# Nanobody variants against a DUF559 domain-containing protein

This site on a DUF559 domain-containing protein posed a problem of mixed chemistry. Small nonpolar residues lay among acidic and basic side chains on a helix, with a β-strand nearby. Covering such a surface displaces water, which is favorable over hydrocarbon but costly wherever a charge or backbone group is left without a partner. All complexes here were modeled, and the binding outcomes were predicted from them rather than measured.

Target sequence: MRGADLVSTRRARHLRRVGTDAEAVLWRQLRARSLQGFKFVRQEPIGPYVVDFVCREKRLIIEVDGGQHAGDPHDRIRDAWLAERQYRVLRFWNNDVLGNTAGVLERIVATLRDDGRRTT

Starting nanobody: QVQLVESGGGLVQAGGSLRLSCAASGSTSGILLMGWYRQAPGKQRELVAAIANDGGTLYGDFVKGRFTISRGNAKNTVYLQMNSLSVEDTAVYYCAALYQDSGGVAIMYWGQGTQVTVSS

Numbering ran sequentially along each chain, not by an antibody scheme. At the start, the binder's CDR1 and CDR2 lay against target H74, R76 and I77, and its framework met target I77 and E84. CDR3 covered the helix around target A80 and made backbone hydrogen bonds with target V89 and R107. Every mutation was made in the binder, and each design was compared with the parent sequence, meaning the best one so far.

1. With L33→E and M108→Q, predicted affinity fell. In the parent sequence, L33 of CDR1 had rested on target R76 and I77, and M108 of CDR3 on target A80 and A83. A polar amide may have been a poor cover for those alanines, but the design had no reliable pose, and the two mutations could not be judged separately.

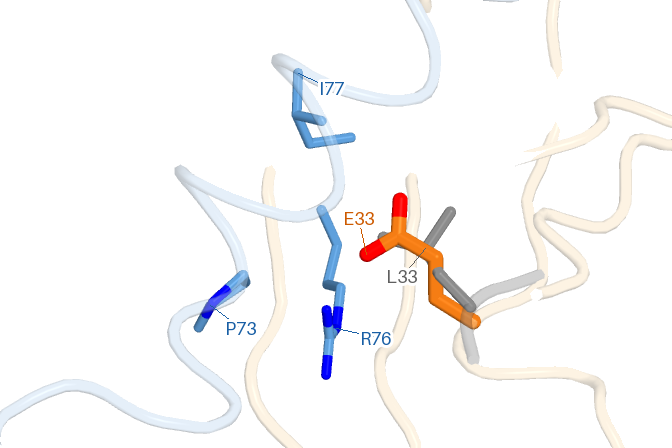
L33→E overlaid on the parent pose, with the old side chain gray, the new one orange, and target P73, R76 and I77 blue. In every panel, a dashed line is a polar contact in that particular model; only those that persist from model to model count as bonds in the text.

2. Predicted affinity fell with L33→F and G104→A. The first put an aromatic ring at a position facing target R76 and I77. The second added a methyl group to a CDR3 glycine that had only grazed target V89, L90, R91 and R107. Crowding was conceivable, although the modeled complex was too uncertain to show it.

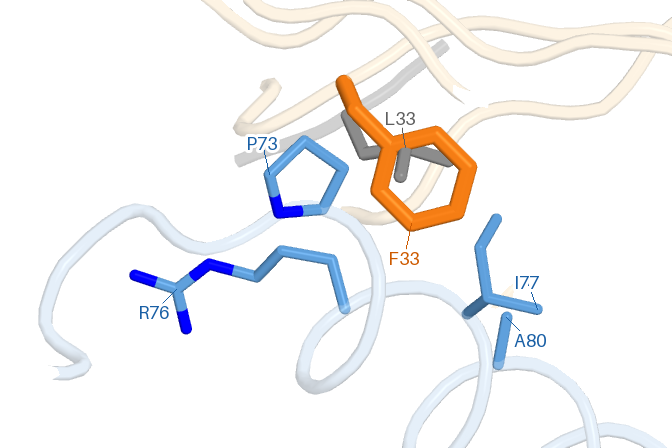
L33→F beside target P73, R76, I77 and A80.

3. L32→D was paired with G104→N, and predicted affinity dropped. L32 of CDR1 had leaned on target R76. Aspartate could in principle pair with that arginine, but no dependable binding mode emerged. Losing either the leucine's nonpolar surface or the glycine's backbone freedom may have mattered.

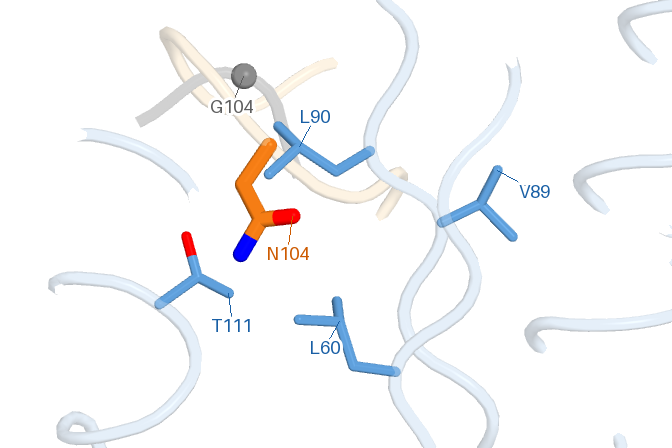
G104→N overlaid on the parent pose, near target L60, V89, L90 and T111.

4. The mutations L32→I and L98→F lowered predicted affinity. Binder L32 had touched target R76, while L98 of CDR3 had sat against target R76, D79 and A80. Both replacements remained hydrophobic, yet the binder could not be placed with confidence, suggesting that shape mattered at one or both positions.

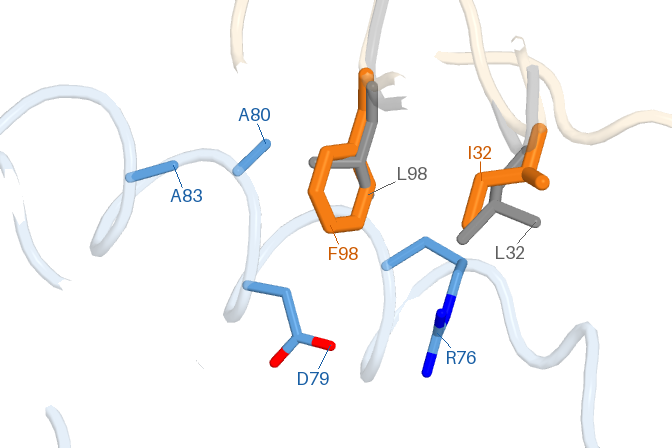
L98→F and L32→I with target R76, D79, A80 and A83.

5. With G56→T and A106→I, predicted affinity rose sharply. T56 of CDR2 packed against target P73, which glycine had scarcely reached. I106 of CDR3 kept the backbone-to-backbone hydrogen bond with target V89 and added packing against target D79 and V89. Elsewhere, binder V105, I107 and M108 gained contacts with target T111, R88 and E84, respectively, while binder L33 lost target I77. Both new residues were β-branched and may have filled space while steadying their loops, though neither could be credited alone. This design became the parent sequence.

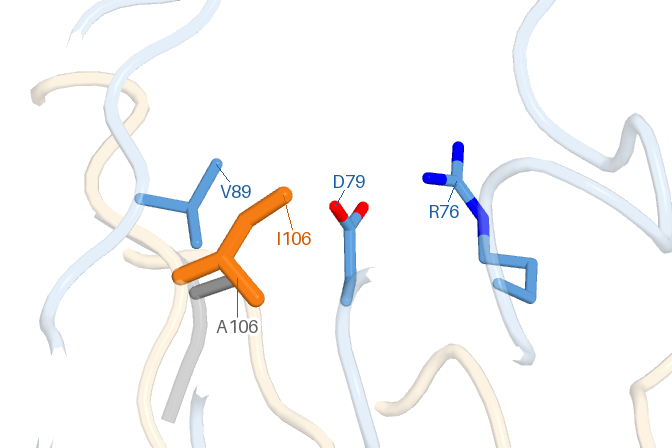
A106→I beside target R76, D79 and V89.

6. G103→T together with M108→H brought a steep fall in predicted affinity. In this parent, G103 of CDR3 had lightly brushed target L90 and R107, and binder M108 had stretched across target A80, A83 and E84. A rigid, more polar histidine might follow that helix less well than methionine, but there was no trustworthy pose to check.

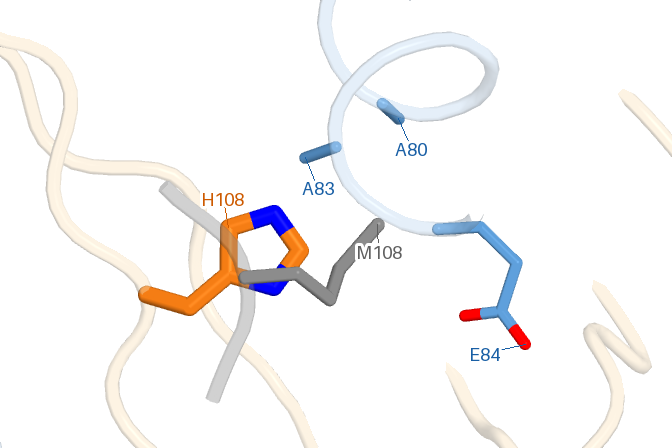
M108→H with target A80, A83 and E84.

7. For L33→D with T56→N, predicted affinity fell sharply. Binder L33 had been only marginally in contact with target R76 and A80, whereas D33 packed against R76 and formed a salt bridge with it. However, binder N56 lacked threonine's contact with target P73, and binder L98 came away from target D79. The lost packing may have outweighed the new charge pair.

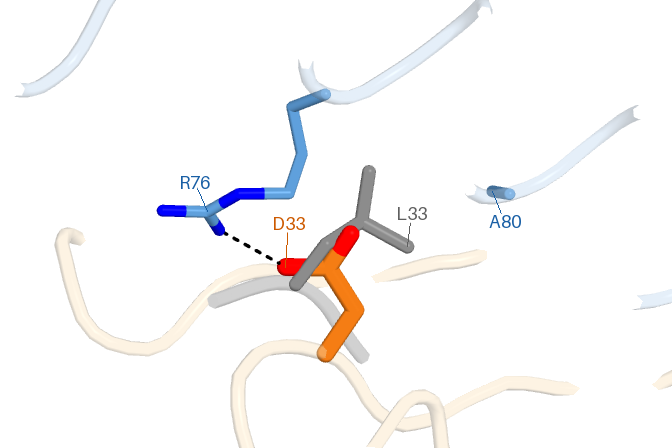
L33→D beside target R76 and A80.

8. D54→I and L98→E sent predicted affinity far down, leaving no credible pose. D54 of CDR2 had only skimmed target G71 and P73, while binder L98 had rested on target D79 and A80. A glutamate there would bring negative charge close to that aspartate, a plausible but unisolated cause.

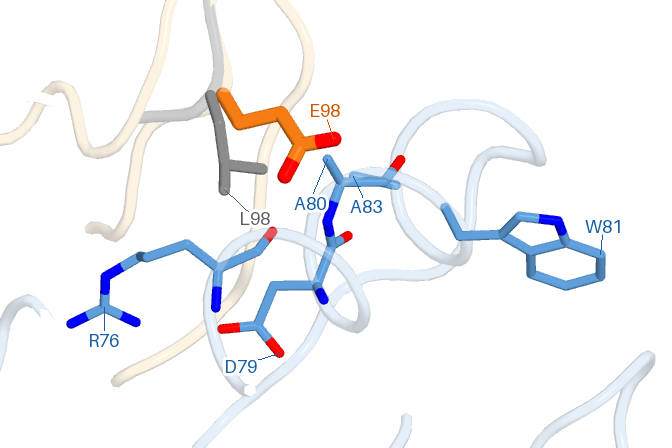
L98→E overlaid on the parent pose, near target R76, D79, A80 and A83.

9. Predicted affinity rose with V105→L and I107→F, both in CDR3. Binder L105 kept valine's contacts with target R88 and T111 and also reached target L90. Binder F107 stayed against target R88 but gave up isoleucine's contact with target R118. Aromatic rings can lie favorably against arginine, so either that pairing or the leucine's longer reach could have helped. Both mutations entered the parent sequence.

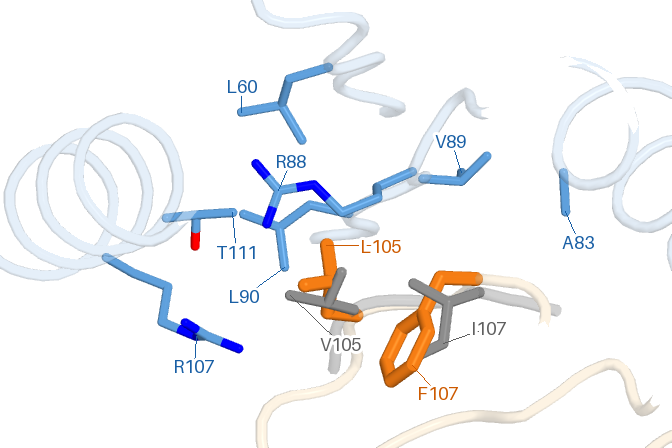
V105→L and I107→F with target R88, V89, L90 and T111.

10. A design carrying L32→Y and I106→W showed a large fall in predicted affinity. Binder L32 had contacted target R76, and binder I106 had fitted against target D79 and V89 while hydrogen-bonding to the latter's backbone. The bulky rings may have exceeded the available room, though their placement remained uncertain.

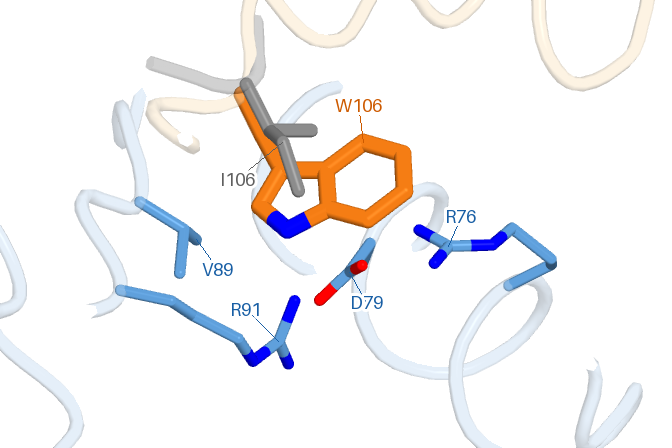
I106→W overlaid on the parent pose, near target R76, D79, V89 and R91.

11. After L32→V and L98→K, predicted affinity fell steeply. Valine shortened the side chain facing target R76, and lysine replaced the leucine covering target D79 and A80. Despite the chance of a salt bridge to D79, no convincing complex resulted. The cost of partly burying a charge was one possible reason.

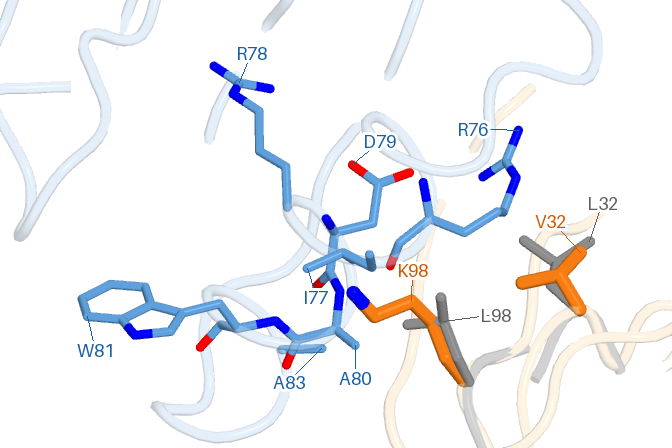
L98→K and L32→V overlaid on the parent pose, near target R76, I77, D79 and A80.

12. Combining L33→F with G103→D greatly lowered predicted affinity. Binder F33 touched target A80 as leucine had, and binder D103 retained the backbone hydrogen bond that glycine made to target R107 in this parent. Farther away, the salt bridge between framework R45 and target E84 disappeared. That loss may have contributed, but contacts at the mutated positions did not explain the result.

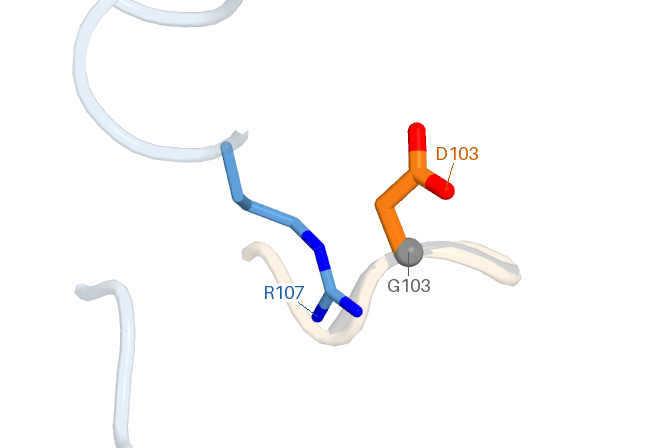
G103→D beside target R107.

13. L33→E was paired with L105→V, and predicted affinity rose. Binder E33 exchanged leucine's packing against target A80 for a salt bridge with target R76. The restored V105 held target R88 and T111 but no longer packed against L90. In CDR2, A52 gained contact with target R76 and L58 lost target I77. The salt bridge plausibly helped, but any benefit seemed to depend on context, since designs 1 and 7 had also carried an acid here alongside other mutations. This design became the parent sequence.

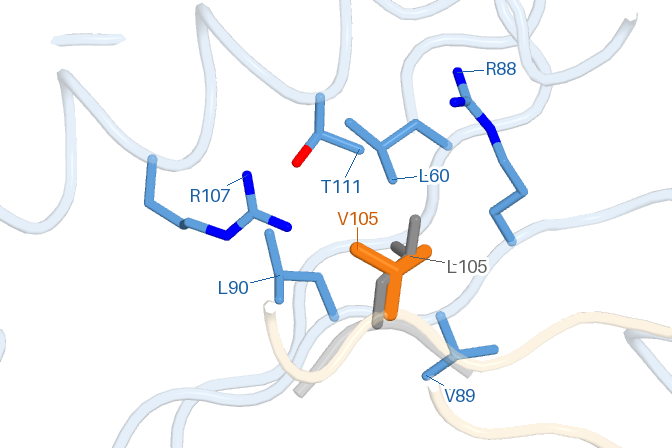
L105→V with target R88, V89, L90 and T111.

14. Predicted affinity dropped sharply with L98→R and D101→S, and the binding mode was unresolved. D101 of CDR3 had made no persistent target contact, whereas binder L98 had covered target D79 and A80. Designs with either charge at position 98 had now fared poorly, consistent with a preference for leucine, although an effect of S101 on loop shape could not be excluded.

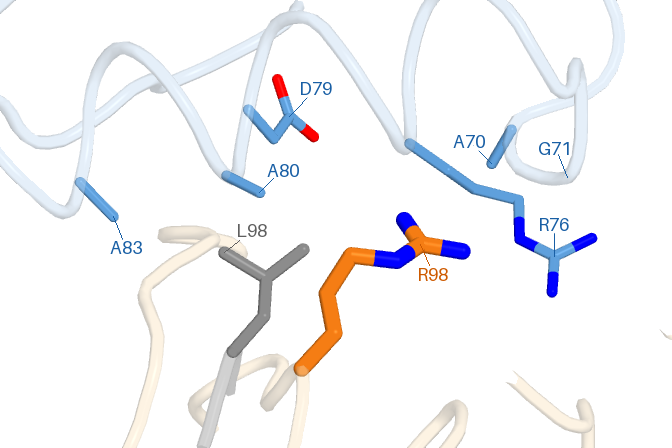
L98→R with target R76, D79, A80 and A83.

15. I106→M and M108→L produced a large fall in predicted affinity. Binder I106 had packed against target D79 and paired with the backbone of target V89, while binder M108 had spanned target A80, A83 and E84. The replacements were nonpolar too, but gave no reliable pose. Branching and reach therefore seemed to matter at one or both positions.

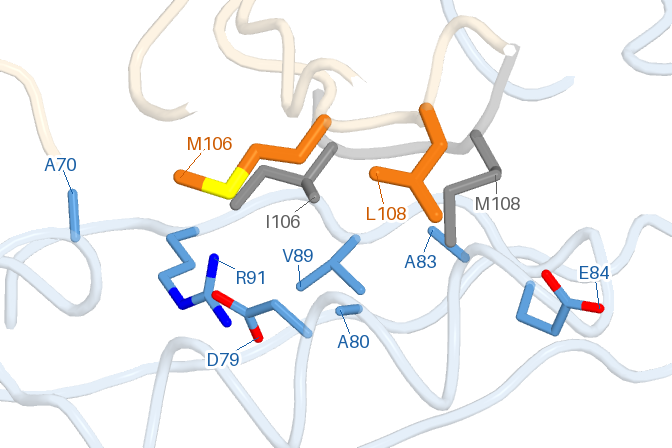
I106→M and M108→L with target D79, A80, A83, E84 and V89.

16. With I106→Q and M108→F, predicted affinity fell far below that of the parent sequence. Glutamine introduced a flexible, polar side chain where isoleucine had met target D79, and phenylalanine a rigid ring where methionine had lain along target A80, A83 and E84. Either could have disturbed the fit, and the model was too uncertain to distinguish them.

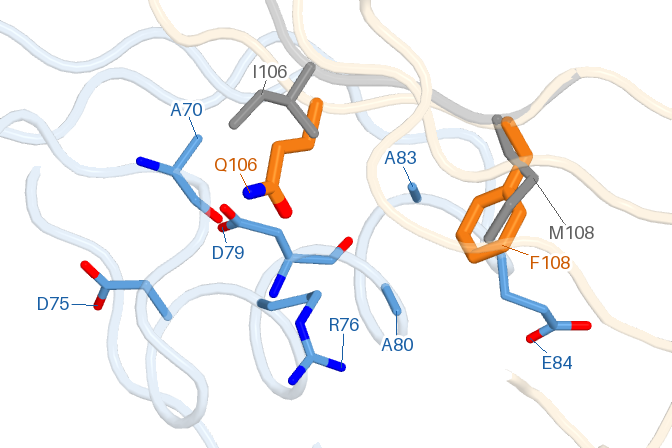
M108→F and I106→Q overlaid on the parent pose, near target D79, A80, A83 and E84.

Design 13 ranked highest overall, with a confidently modeled interface and predicted affinity far above the start. It differed from the starting nanobody by L33→E, G56→T, A106→I and I107→F.

Final sequence: QVQLVESGGGLVQAGGSLRLSCAASGSTSGILEMGWYRQAPGKQRELVAAIANDGTTLYGDFVKGRFTISRGNAKNTVYLQMNSLSVEDTAVYYCAALYQDSGGVIFMYWGQGTQVTVSS

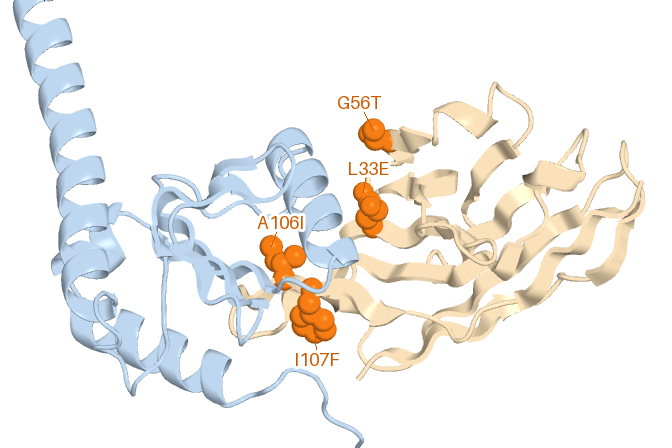
The whole final complex, with the target pale blue, the binder pale orange and side chains that differ from the start as orange spheres.

The predictions favored a closely fitted, nonpolar CDR3 core. On the binder, this meant leucine at 98 over target D79 and A80, flexible methionine at 108 along target A80, A83 and E84, and β-branched isoleucine at 106, touching target D79 and backbone-bonded to target V89. Beside these sat an aliphatic residue at 105 against target R88 and T111, and glycine at 103, whose backbone bonded to target R107.

Around that core, the favored design paired binder E33 with target R76 and binder R45 with target E84, which framework Y37 and W110 also covered. Binder T56 and F107 arrived in improving pairs, although neither was among the final model's main contacts.

The predictions disfavored designs with a charge or aromatic ring at binder position 98, those replacing I106 or M108, and those giving up L32, G103 or G104. Because mutations always came in pairs, these preferences applied more firmly to the combinations than to any single residue.